Scientist: The target is a DUF5675 domain-containing protein from a Prevotellaceae bacterium: MSTLIRLRRTAHLPGGTEGVLFFPAESGQSPMATLEPPASGAHPAIPAGEYPLRLDVVSPRFARSPRRWSAAWGARLPRLMQVPGREGILIHPGNRPADSSGCVLVGRAAGVLRLADSVDTFHRLMHVLHRLPPPLRLRVED

The starting binder is a nanobody, numbered sequentially along its chain: DVQLVESGGGLVQPGGSLRLSCAASESISDSYAMAWYRQGPGEQRELVAVIASGDDQAYADSVKGRFTISRDNAKNMVYLLMSNLRPEDTAVYYCNRLFGDPWGQGTQVTVSS

Computed backbone of the complex, before any changes:
Amino acid sequence: MSTLIRLRRTAHLPGGTEGVLFFPAESGQSPMATLEPPASGAHPAIPAGEYPLRLDVVSPRFARSPRRWSAAWGARLPRLMQVPGREGILIHPGNRPADSSGCVLVGRAAGVLRLADSVDTFHRLMHVLHRLPPPLRLRVED
Amino acid sequence: DVQLVESGGGLVQPGGSLRLSCAASESISDSYAMAWYRQGPGEQRELVAVIASGDDQAYADSVKGRFTISRDNAKNMVYLLMSNLRPEDTAVYYCNRLFGDPWGQGTQVTVSS
């Protein structure tokens, strides 16, 4: 049995993709806002679909160039697995779609294609993901 | 830009109920998530409830089981049914698209005996 987290995309805009991350009702966790790149371009938003979500994989990018927030988790960031043609798709902090090369940014919605408090939101995300029963899956819905 | 007007606030005793309404100036696609926020004195605006298409709903822990978000897309309306109100629920309540900007004036809810 797997635990399903849902990413519901709420707007597809030329500058990026807005969305909401929903957690299982029993988690007690409020939804979080998300940003992804636009649906097309050099590093587009990933295809809609359902992907394994791993918490135990070290991100080489953040291991080599640590941030305080990534180091707090040993650079083990939520990683979407089996994304067609894409590697290293993470959920991590960021403020604008341009901060993403395909990754899902998480935060508090603060305007059109804008997030705030993304580091605090990310830490809350990590705590909820670590208490949910594995295996975890992320469903990305258009 | 969609204009949003909140109403239905007021003074209510602890344990009481209120229904907030949010009127949108134009049709809102049900693929957009709508949300209620609140802001107490000296506090940041906090997310209280979210509704996405297909009645996907989620709530802040502080209001879960007491508040219900709903919407009527035919009428361009979003609602927040608040029950078993507590003094801690005192705030200005705002409705918006989840990533919306700008904000309306909000509607004041005061829970006091």

Where does it sit?

Colleague: On a set of target strands and neighbouring loops, where hydrophobic side chains lie beside charged ones. Every structure and every verdict on binding here is computed rather than measured.

Scientist: The first candidate is S31Y/F99K. Binder Ser31 grazes target Thr10, while binder Phe99 rests against target Glu18, Ala33, Leu35, Ala109, Gly111 and Leu115, with a backbone hydrogen bond to Val112. Would ordering it give me a better binder?

Colleague: No, a far worse one is predicted, with no reliable pose. Lysine probably suits that largely hydrophobic patch poorly, but the two changes can't be separated.

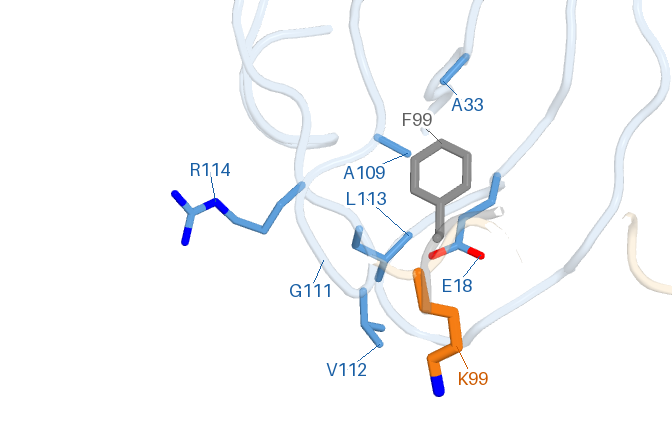
F99K laid onto the earlier pose near target Glu18 and Ala109, with the old side chain gray, the new orange and target residues blue. In every panel, a dashed line is a polar contact in that particular model; some don't hold up in repeat predictions, and the text doesn't count them.

Scientist: Binder Ala58 lies against target Phe22 and Pro31. What does A58E do to the strength of the complex?

Colleague: It is predicted to weaken it. No dependable pose emerges; glutamate may be too large or too polar for that spot.

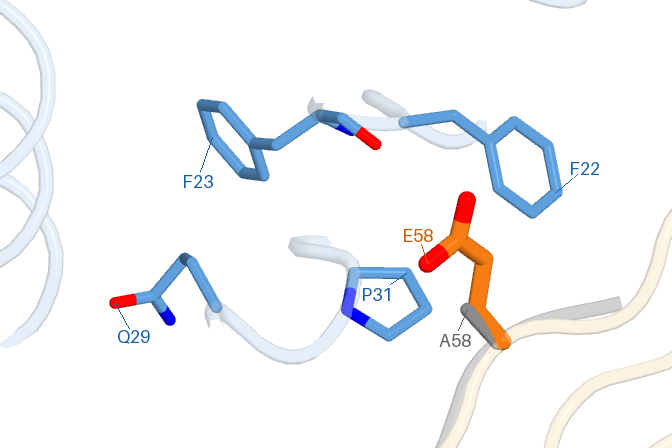
A58E laid onto the earlier pose near target Phe22 and Pro31.

Scientist: Binder Leu98 contacts target Val20. Is L98F predicted to be the better binder?

Colleague: Yes, and it becomes the parent sequence. Phe98 reaches target Ala33 and Ala109 as well as Val20, so the ring probably covers more hydrophobic surface.

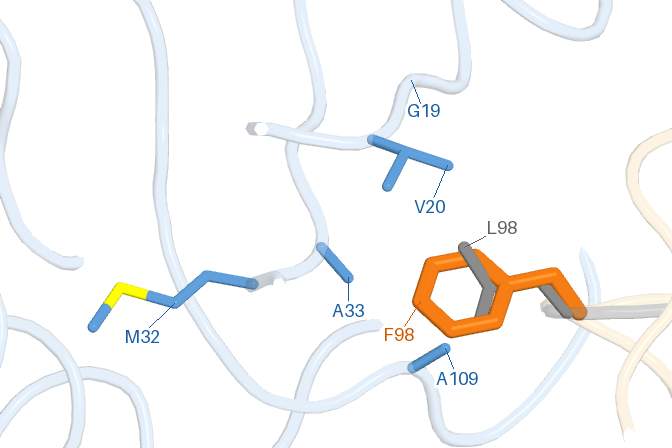
L98F beside target Val20, Ala33 and Ala109.

Scientist: Binder Asp56 forms salt bridges with target Arg6 and Arg8, touches Phe22 and sits near the like-charged Glu141. What is the expected effect of D56E?

Colleague: It is expected to diminish binding. Glu56 keeps the other neighbours but loses the bridge to target Arg8, which may be the cost.

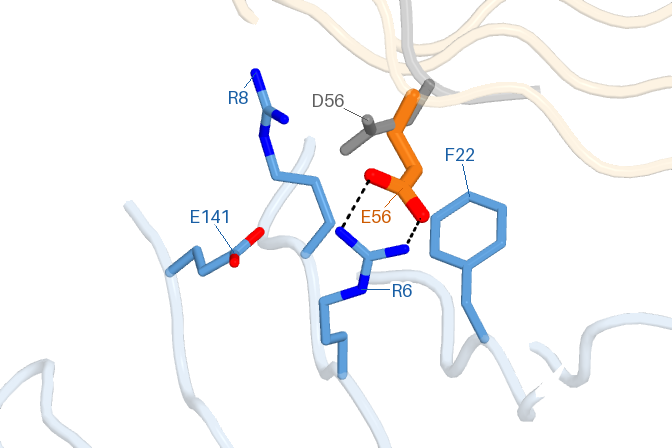
D56E among target Arg6, Arg8, Phe22 and Glu141.

Scientist: A58G removes the binder methyl group that meets target Phe22 and Pro31. Would that give me a better binder?

Colleague: Yes, by prediction, and the parent sequence gains it. Gly58 only brushes those residues, and binder Leu47 loses contact with target Pro31. Lost contacts don't explain a gain, though glycine might ease crowding.

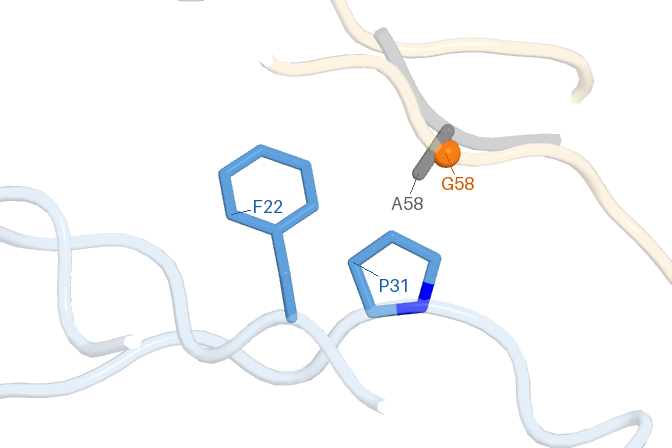
A58G beside target Phe22 and Pro31.

Scientist: In this parent sequence, binder Asp56 still bridges target Arg6 and Arg8. What does D56E do to the complex now?

Colleague: Nothing notable in the prediction, so aspartate stays. Glu56 holds both bridges this time and also leans on target Arg8, apparently serving the same purpose.

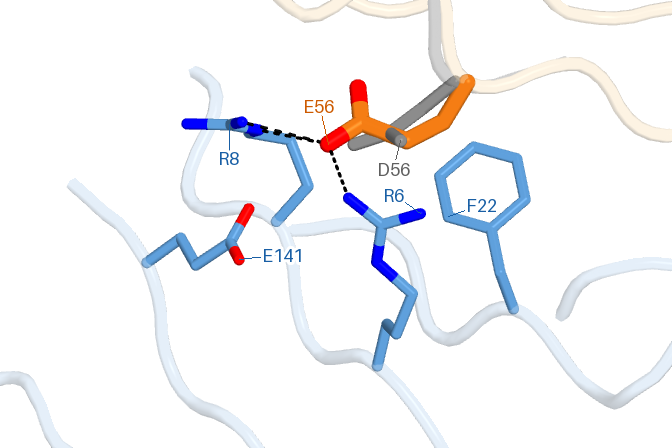
D56E with target Arg6, Arg8 and Phe22.

Scientist: Binder Gln57 skims target Phe22, and binder Phe98 covers target Val20, Ala33 and Ala109. Is Q57A/F98L predicted to bind better?

Colleague: No, predicted worse. Ala57 still skims Phe22, while Leu98 misses target Ala33. That points toward the lost ring, though this pair alone can't establish it.

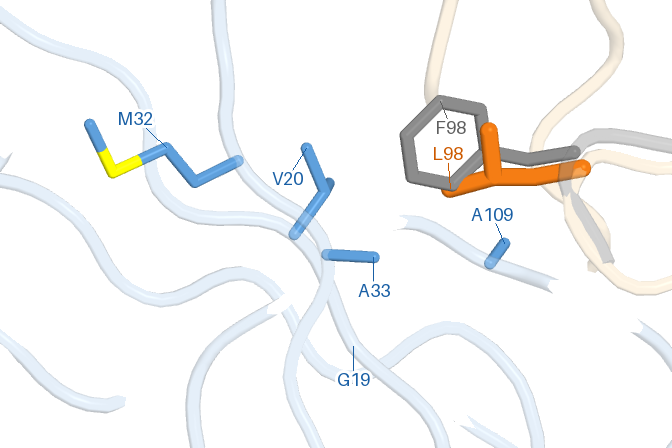
F98L near target Val20, Ala33 and Ala109.

Scientist: Binder Phe99 spans target Glu18, Ala33, Leu35, Ala109, Gly111 and Leu115. How should F99L affect binding?

Colleague: It is expected to diminish it greatly. Of those contacts, Leu99 retains only Glu18 and Ala109. Its backbone and binder Asp101 both form hydrogen bonds to the backbone of target Val112, but these seem unable to replace the ring's packing.

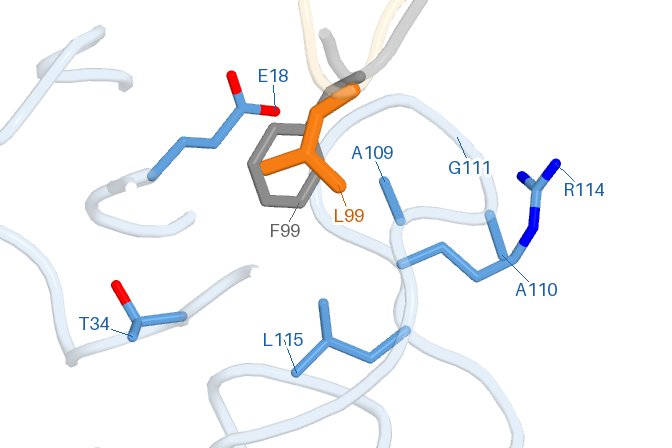
F99L near target Glu18, Ala109 and Leu115.

Scientist: F98L alone replaces the binder ring lying on target Val20, Ala33 and Ala109. Would ordering it get me a better binder?

Colleague: No, a worse one is predicted. Leu98 makes only glancing contact with target Gly19, Val20 and Ala109, supporting the idea that the larger ring fills this space better.

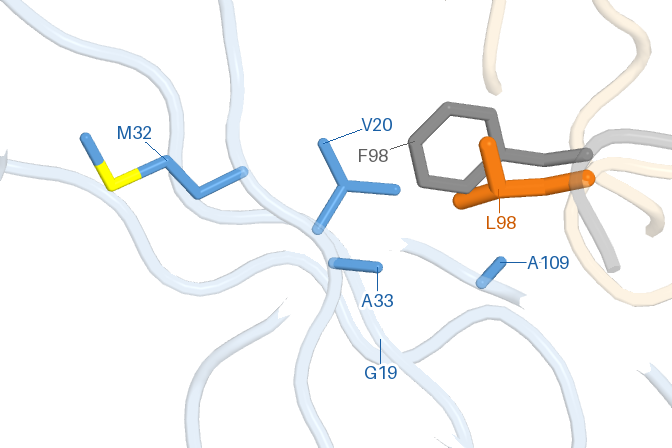
F98L beside target Gly19, Val20 and Ala109.

Scientist: Binder Gly54 has no consistent target contact, and binder Phe99 occupies the patch around target Leu35 and Leu115. What does G54I/F99N do to the complex?

Colleague: It weakens it sharply in the prediction, leaving no trustworthy pose. Trading the ring for a small polar amide is a plausible cause, but Ile54 could contribute.

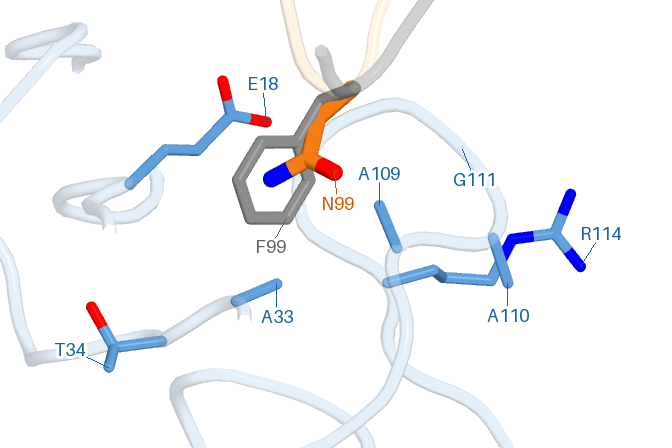
F99N near target Glu18, Ala33 and Ala109.

Scientist: Binder Gly58 just brushes target Phe22 and Pro31. Is the G58L candidate predicted to be better?

Colleague: No, predicted far worse. The pose shifts, putting Leu58 against target Arg8 and Phe22. Binder Tyr32, Ala52 and Asp56 gain packing on target Leu13, Thr10 and Arg8, respectively. However, binder Val50 leaves target Pro31, Ala52 leaves target Phe22, and Asp56 loses its bridge to target Arg6. The original pose probably has no room for leucine.

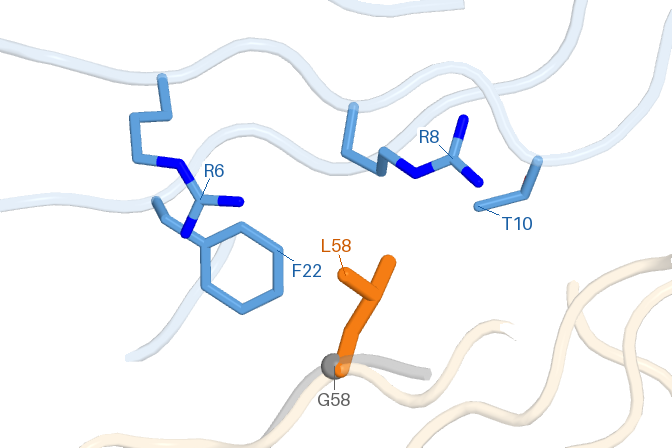
G58L near target Arg8 and Phe22, with the old binder laid onto the new pose.

Scientist: Binder Tyr59 scarcely reaches target Ser30 and Pro31. What should I expect from Y59F?

Colleague: No real effect on predicted binding, so tyrosine stays. Phe59 is equally peripheral, suggesting the hydroxyl contributes little.

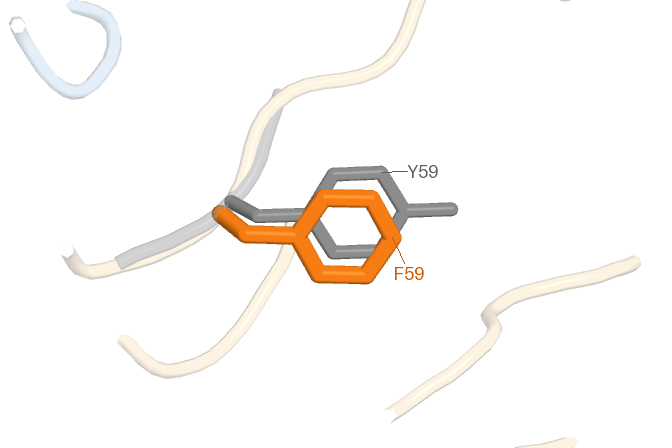
Y59F, with no target residue close enough to draw.

Scientist: Binder Tyr32 grazes target Thr10, and binder Ala52 meets target Phe22. Would Y32T/A52V give me a better binder?

Colleague: Yes, a better one is predicted, and both changes enter the parent sequence. Thr32 still only grazes Thr10, whereas Val52 fits against target Arg8, Thr10 and Phe22. Valine's added packing may help, but neither change is tested alone.

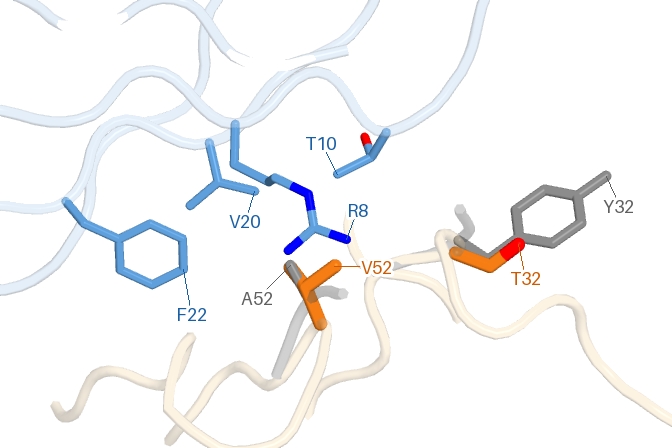
Y32T/A52V near target Arg8, Thr10 and Phe22.

Scientist: Binder Gly58 remains in light contact with target Phe22 and Pro31. What does G58N do to the strength of the complex?

Colleague: It is predicted to weaken it greatly. Asn58 presses on both residues, so added contact is no guarantee of benefit. As with the other replacements here, a side chain may crowd the interface.

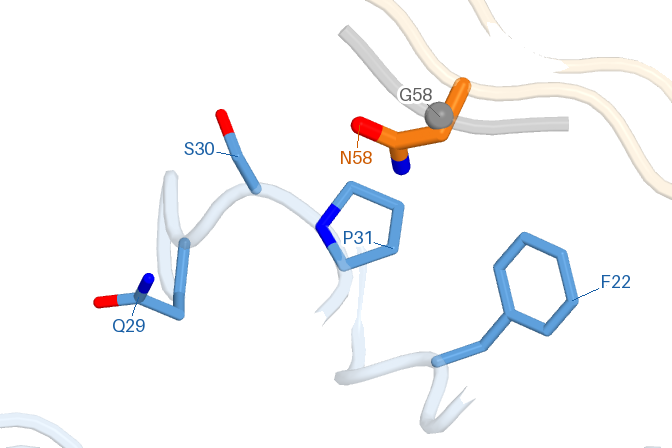
G58N beside target Phe22 and Pro31.

Scientist: With binder Val52 in place, Asp56 still pairs with target Arg6 and Arg8. Is D56E predicted to be better here?

Colleague: No, predicted comparable, and it isn't kept. Glu56 preserves both bridges and adds packing on target Arg8, while Val52 loses target Thr10. These differences may offset each other.

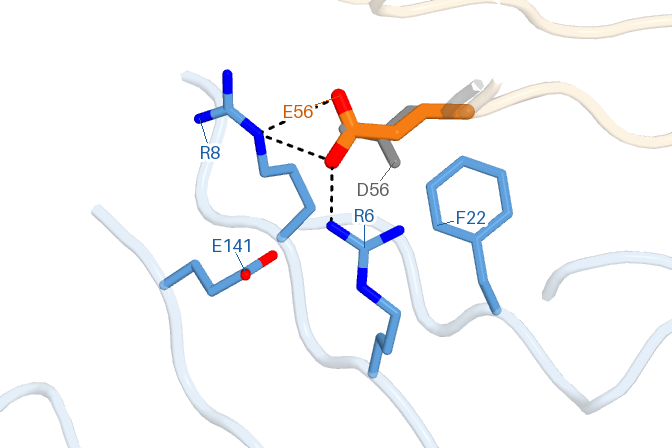
D56E near target Arg6, Arg8 and Glu141.

Scientist: F99N by itself removes the binder ring from target Glu18, Ala33, Leu35, Ala109, Gly111 and Leu115. What is the expected effect?

Colleague: It is expected to diminish binding. Asn99 contacts only Glu18, probably being too short and polar to cover the hydrophobic residues.

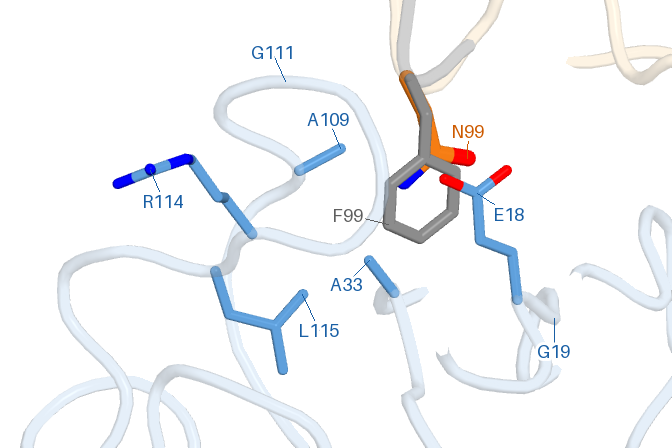
F99N near target Glu18, Ala109 and Leu115.

Scientist: Binder Gln57 only skims target Phe22. Would ordering Q57A alone give me a better binder?

Colleague: No, an equivalent one is predicted, so glutamine stays. Ala57 makes the same faint contact, which suggests F98L drives the loss in the earlier Q57A/F98L pair.

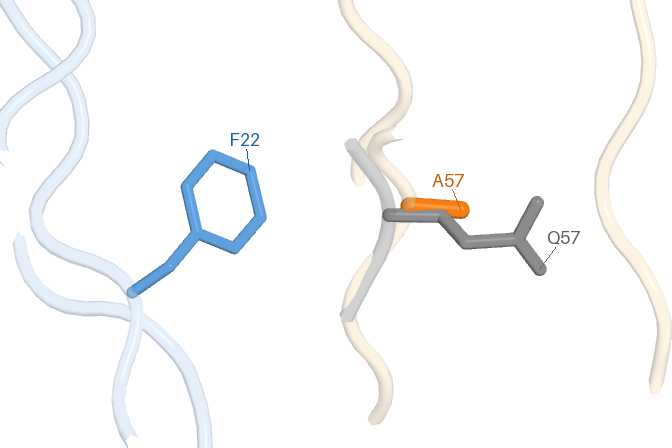
Q57A beside target Phe22.

Scientist: Which candidate comes out best overall?

Colleague: The one carrying Y32T/A52V/A58G/L98F, which has a confidently modelled interface and is predicted to bind far better than the start: DVQLVESGGGLVQPGGSLRLSCAASESISDSTAMAWYRQGPGEQRELVAVIVSGDDQGYADSVKGRFTISRDNAKNMVYLLMSNLRPEDTAVYYCNRFFGDPWGQGTQVTVSS

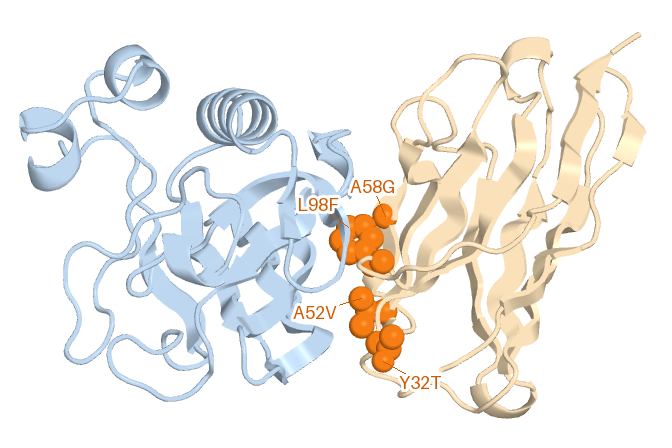
The final complex, with the target pale blue, the binder pale orange and side chains that differ from the start as orange spheres.

Scientist: What does this target want from a binder?

Colleague: The predictions favor two aromatic rings in CDR3. Binder Phe98 covers target Val20 and Ala33, while binder Phe99 fills the patch that includes target Leu35, Ala109 and Leu115.

In CDR2, they favor keeping an acidic residue at 56 that bridges both target Arg6 and Arg8, with glutamate offering no advantage over aspartate. Binder Val52, against target Arg8, Thr10 and Phe22, is favored together with Thr32. Around these, binder Ala33 rests on target Thr10, binder Val50 meets target Pro31, and binder Ser53 hydrogen-bonds to target Arg8, though none of those three is varied.

Binder positions 57 and 59 tolerate the changes tried, but 58 does best as glycine. The predictions favor avoiding a side chain there, especially one larger than alanine's, and avoiding leucine at 98 or a smaller or polar replacement for the ring at 99.